Researcher: The target is hydroxymethylbilane synthase from Pentapetalae.

Target sequence: MNYGKLPSFINHEETRLAIACERAFLEKLNGSCRTPIAGYACKDKDGNCMFKGLVASPDGTRVLETSRKGSYDFEDMVSMGRDAGEKLLSRAGPGFFDS

Starting binder: MSDEEFFKEAEELFEKYYDEIMEIVKKNGKSLPELMIDFREFLRKNGVKESELISYVARLFIFYLEEQ

Computed backbone of the complex, before any changes:
């Protein structure tokens, strides 16, 4: 069927690891579905993982971000996501998540 | 859910919401990581329940945009 927009070269295992990193990030922030949060992990040209985590205030007017780099494997990527989440939670402070 | 079922569901969601997601892209001059937030919020608001599925479908759109 021609839904022709699906990328033709998706590496499913690589993407599952990226999602694990992003999930670890989301879990550390204790974010509800109502808090705009995203992580984005990708593989660089050298085969390493580059991760960027973002959290926005509920009204979207304030954005915090942090970055990590490490090996593209499950353990390092989960740690990377966790560390990034802890960092942004620390920077956000008590009032950040209030509407 | 098996991996095969997961990827099939994600593909169906990609196809289902393609037009709406492209409208989000047209309205915004955001970077790809910032669009990841918008795509996740859209999918969540449209009833996709599983966080991993939301994340994977959002990444399909990001990857698609990078190919363009």

Modeller: All structures and binding effects here are a model's predictions, not measurements.

Researcher: Do Glu52Ala, Glu66Arg and Glu67Asp, in the binder's third helix, weaken or strengthen binding?

Modeller: Neither; predicted binding is about steady. The model cannot place the binder reliably before or after, so there are no contacts to compare. The starting binder remains the template, the best design so far.

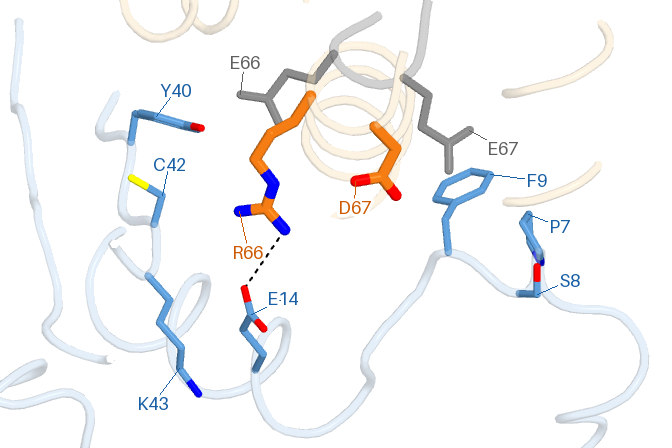
Glu66Arg and Glu67Asp with target Phe9, Glu14, Tyr40 and Lys43; old side chains are gray, new ones orange and target residues blue. Each close-up shows one of several predicted models, with close polar atoms joined by dashes; only those that persist from model to model count as bonds in the text.

Researcher: Could Phe7Ser, Ile37Leu and Glu52Asp, one in each helix, boost affinity?

Modeller: No, they likely reduce it, and are dropped. Losing a large hydrophobic ring at position 7 might matter, but neither design docks convincingly, so the cause is unclear.

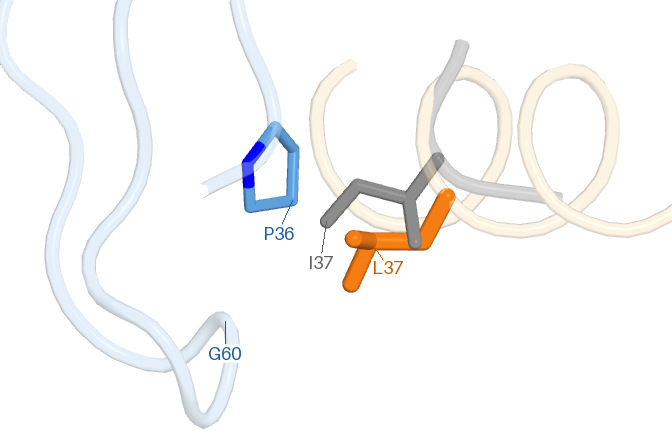
Ile37Leu with target Pro36 and Gly60, the old binder overlaid on the new pose.

Researcher: Hypothetically, would Ile62Tyr and Phe63Ile make this binder worse or better?

Modeller: Neither, by prediction. Shifting an aromatic ring one position along the third helix still yields no dependable placement. The template stays.

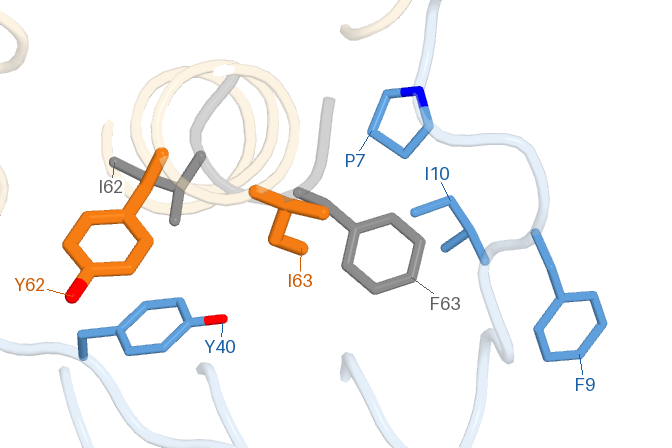
Ile62Tyr and Phe63Ile with target Pro7, Phe9, Ile10 and Tyr40.

Researcher: Do Pro33Leu, Glu41Met and Ile62Tyr weaken or strengthen binding?

Modeller: They strengthen predicted binding, and a defined pose emerges. Leu33, in the second helix, lies against the target's strand residues Ala38, Gly39, Lys52 and Leu54. Binder Tyr62 meets target Tyr40, while Met41 has no consistent partner. Leucine plausibly covers the small alanine and glycine better than proline, but no swap is isolated here. All three enter the template.

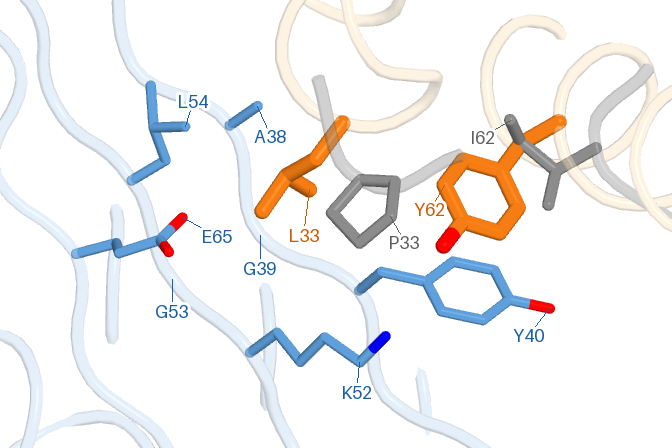
Pro33Leu and Ile62Tyr with target Ala38, Gly39, Tyr40, Lys52 and Leu54.

Researcher: Could Arg59His, in the third helix, boost affinity?

Modeller: Yes, it likely boosts it greatly. Arginine touches target Thr15, Ile19 and Tyr40, forms a salt bridge with Glu22 and hydrogen-bonds to the Ala41 backbone. Histidine keeps the first three contacts, loses the backbone bond, and both rests against and hydrogen-bonds to Glu22. Elsewhere, binder Glu11 gains a hydrogen bond to target His12, and binder Leu33 reaches target Gly53. A compact polar ring may fit this partly hydrophobic spot better than a long charged chain. His59 joins the template.

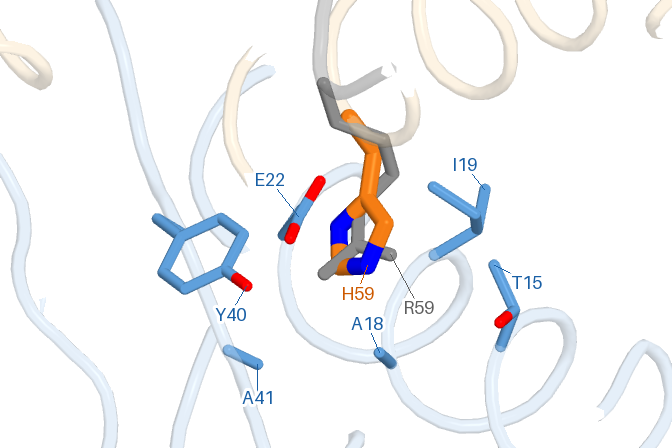
Arg59His with target Thr15, Ile19, Glu22, Tyr40 and Ala41.

Researcher: Hypothetically, would Tyr62Pro make the binder worse or better?

Modeller: Much worse, the model predicts. Proline still touches target Tyr40 but loses the hydrogen bond that tyrosine now makes to target Lys52. The second helix gains some packing, yet binder Glu11 and Ser51 lose their bonds to target His12 and Arg23. Proline lacks a backbone NH and probably distorts the third helix. Tyr62 stays.

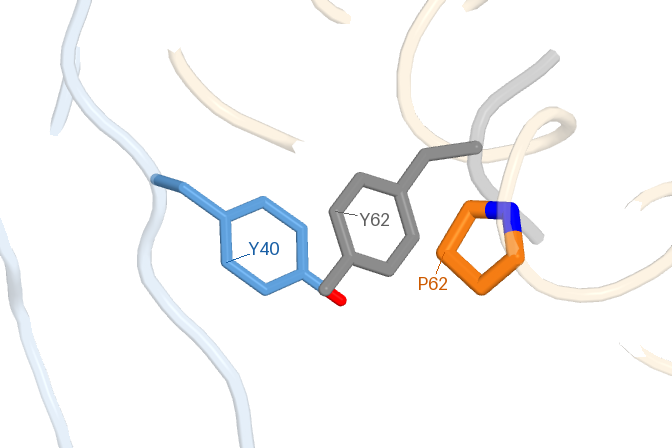
Tyr62Pro with target Tyr40, the old binder overlaid on the new pose.

Researcher: Do Ile37Ala and Val57Ala weaken or strengthen binding?

Modeller: They strengthen it in the prediction. Binder position 37 touches target Pro36 and Ile37 with either side chain, and position 57 has no lasting target contact. The changes lie elsewhere: binder Asp3 gains target Arg16, Phe7 trades target Arg16 for Thr15, Met36 gains target Ala38, and Glu11 leaves target His12. Smaller, helix-favoring alanines may let the bundle settle differently, though their contributions cannot be separated. Both enter the template.

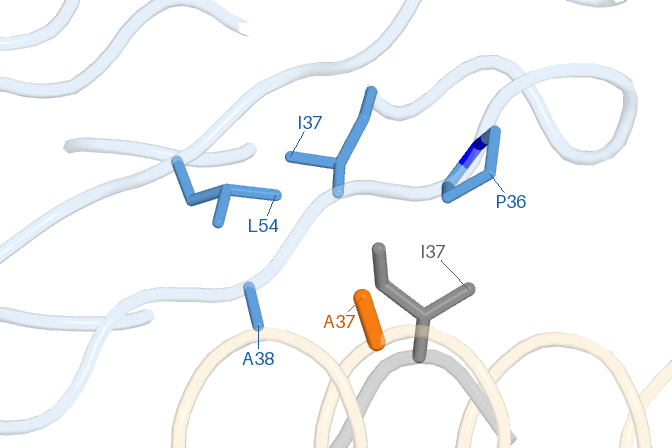
Ile37Ala with target Pro36, Ile37, Ala38 and Leu54.

Researcher: Could Glu67Asn, near the binder's C-terminus, boost affinity?

Modeller: No, it likely reduces it sharply, and the pose becomes uncertain. Glu67 has no regular partner on the target, so contacts don't explain this. Asparagine removes a charge and suits helices less well, which might matter. The template keeps Glu67.

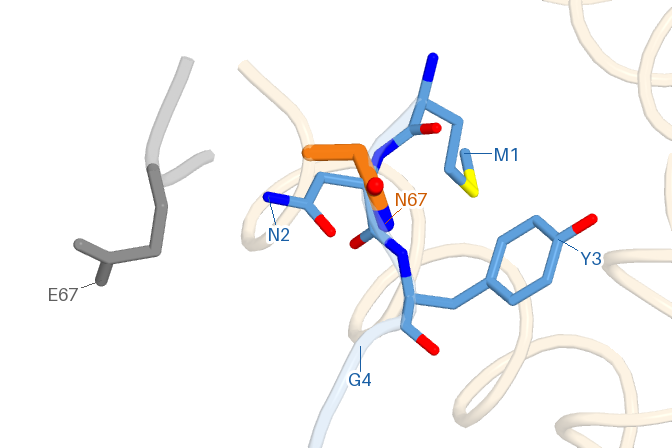
Glu67Asn overlaid on the earlier pose, with target Met1, Asn2, Tyr3 and Gly4.

Researcher: Hypothetically, would Leu60Phe make the binder worse or better?

Modeller: Far worse, as modelled. Leu60, on the third helix, nestles against target Leu6; with phenylalanine there is no trustworthy placement. Both are hydrophobic, so the larger, rigid ring may simply not fit. Leucine stays.

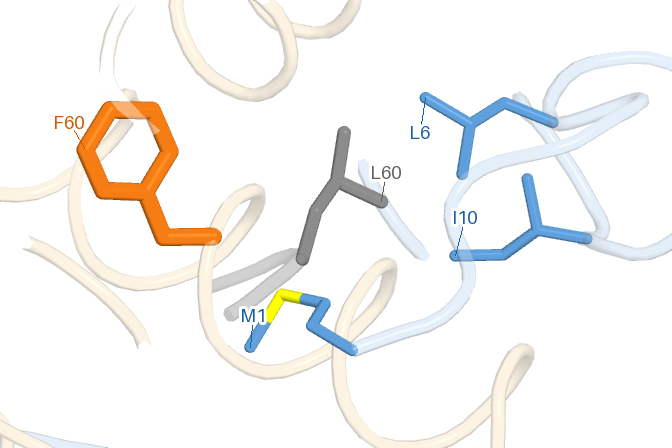
Leu60Phe overlaid on the earlier pose, with target Met1, Leu6 and Ile10.

Researcher: Does Ser51Glu weaken or strengthen binding?

Modeller: It greatly weakens predicted binding. Ser51, early in the third helix, holds target Arg23 through both backbone and side-chain hydrogen bonds. Glutamate could in principle pair with arginine, but the variant has no settled pose. Perhaps its length spoils the close geometry serine allows. Ser51 is retained.

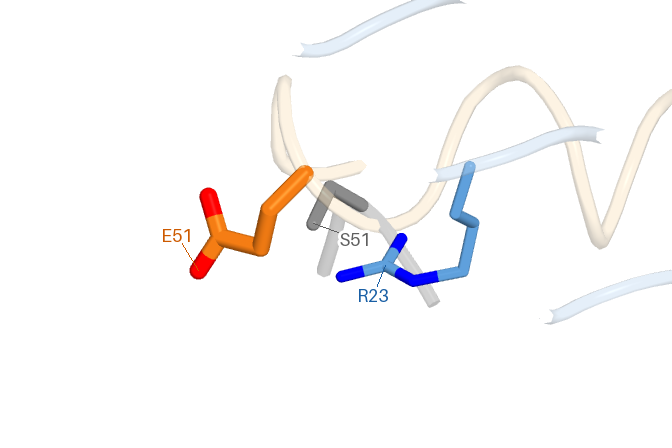
Ser51Glu overlaid on the earlier pose, with target Arg23.

Researcher: Could Glu52Met with Tyr64Ala boost affinity?

Modeller: No, it likely falls steeply, and the docking turns unreliable. In the template, Glu52 lies against target Arg23, and Tyr64 against target Tyr3 and Leu6. Methionine removes a negative charge beside the arginine, and alanine strips away an aromatic surface. Either could be responsible, and neither is kept.

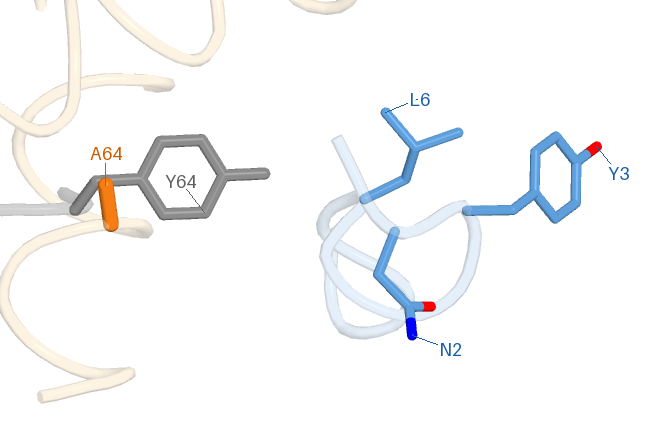
Tyr64Ala with target Asn2, Tyr3 and Leu6.

Researcher: Hypothetically, would Ser51Glu, Leu60Phe and Tyr64Ala together be worse or better?

Modeller: Much worse by prediction, with no clear pose. They alter the residues facing target Arg23, Leu6 and Tyr3 at once. The first two are each damaging alone, so this says little about Tyr64Ala, except that the room it frees brings no rescue. The template stands.

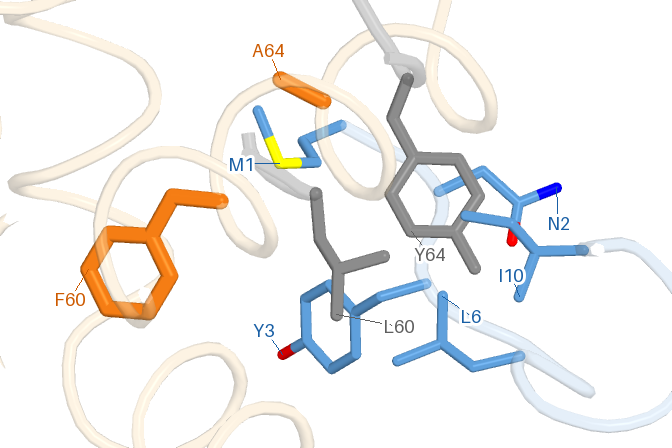
Leu60Phe and Tyr64Ala overlaid on the earlier pose, with target Tyr3, Leu6 and Ile10.

Researcher: Do Glu15Asp and Ser51Glu weaken or strengthen binding?

Modeller: They weaken it markedly in the model, leaving placement unresolved. Glu15, in the first helix, leans on target Tyr3, which the shorter aspartate might not reach. But Ser51Glu alone is enough for such a drop, presumably by disturbing the bonds to target Arg23. Both are discarded.

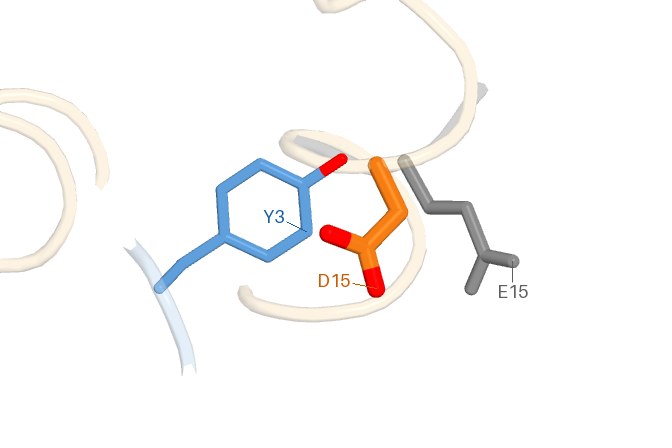
Glu15Asp overlaid on the earlier pose, with target Tyr3.

Researcher: Could Leu33Ile, Ala37Ile and Phe61Arg boost affinity?

Modeller: No, a large loss is expected, and no firm pose survives. Leu33 covers five target residues, including Gly39 and Gly53, and isoleucine's branching near the backbone may fit them poorly. Position 37, against target Pro36 and Ile37, regains bulk that earlier templates accommodate. Phe61 only grazes target Met1, so arginine might instead upset the binder's own packing. The blame cannot be divided, and the template is unchanged.

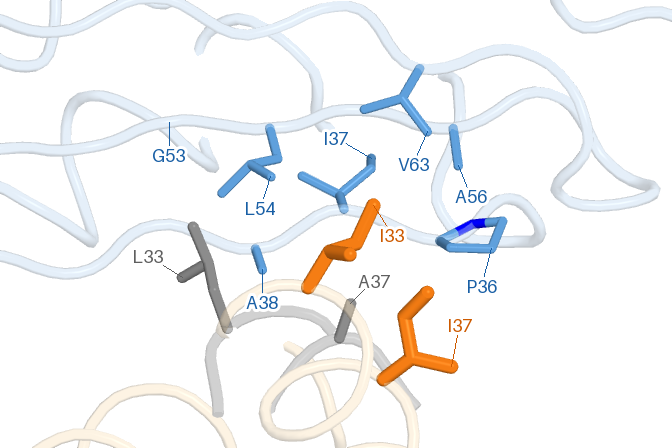
Leu33Ile and Ala37Ile with target Pro36, Ile37, Ala38, Gly53 and Leu54.

Researcher: Hypothetically, would Asp3Tyr, Phe7Met and Leu60Phe be worse or better?

Modeller: Far worse, the prediction says, with the pose in doubt. Tyrosine cannot make Asp3's salt bridge to target Arg16, and methionine replaces a ring seated on target Ile10, His12 and Thr15. Still, Leu60Phe suffices for a large loss, so the other swaps' effects are unknown. None is carried forward.

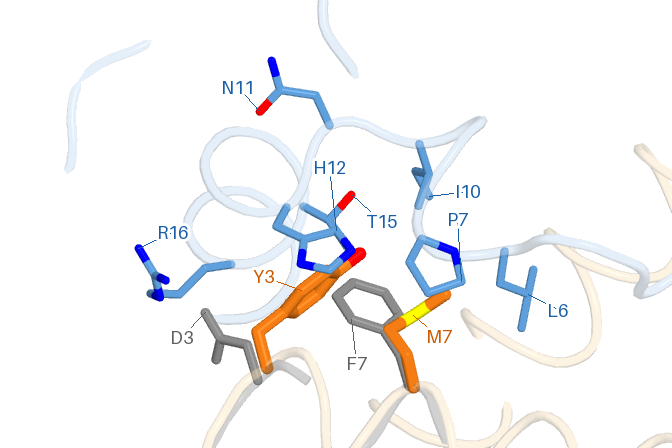
Asp3Tyr and Phe7Met overlaid on the earlier pose, with target Ile10, His12, Thr15 and Arg16.

Researcher: Do Leu60Phe and Glu67Asn together weaken or strengthen binding?

Modeller: They weaken predicted binding severely, as each does alone. Without a credible pose, the template's contact between position 60 and target Leu6 can no longer be traced, and position 67 has none to lose. The template stays.

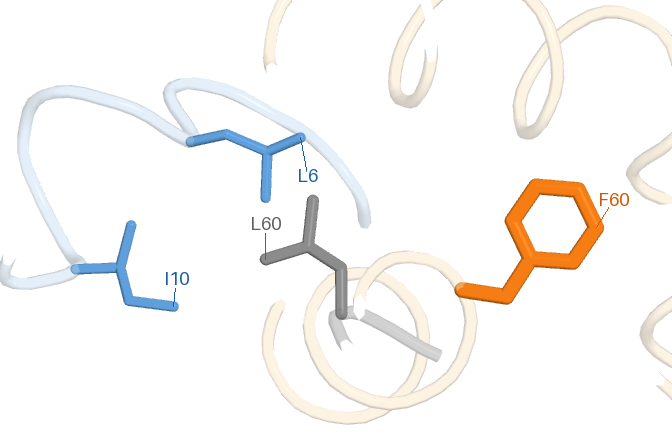
Leu60Phe overlaid on the earlier pose, with target Leu6 and Ile10.

Researcher: Which design is best overall?

Modeller: The one carrying Pro33Leu, Ile37Ala, Glu41Met, Val57Ala, Arg59His and Ile62Tyr. Its predicted binding is far better than the start's, and its interface is modelled with confidence.

Its sequence: MSDEEFFKEAEELFEKYYDEIMEIVKKNGKSLLELMADFRMFLRKNGVKESELISYAAHLFYFYLEEQ

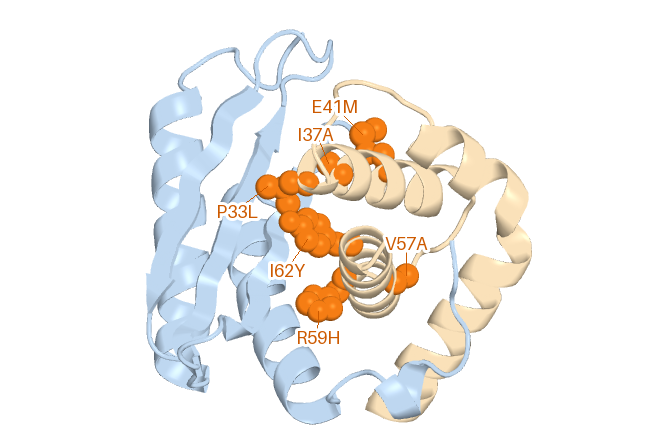
The final complex, with the target pale blue, the binder pale orange and side chains differing from the start as orange spheres.

Researcher: What does this target want from a binder?

Modeller: The predictions favor compact, polar His59 at target Glu22, and small Ser51 hydrogen-bonding to target Arg23. They favor leucine at 60 against target Leu6, and Tyr62 packing on target Tyr40 while bonding to Lys52. Single swaps support those four choices.

With less direct evidence, they favor hydrophobic Leu33 and small Ala37 over the target's strands, acidic Asp3 and Glu52 beside its Arg16 and Arg23, aromatic Phe7 on its Ile10 and His12, and aromatic Tyr64 on its Tyr3 and Leu6.

They argue against arginine at 59, glutamate at 51, phenylalanine at 60 and proline at 62. They also disfavor asparagine at 67, so even a position without steady target contact is not necessarily free to change.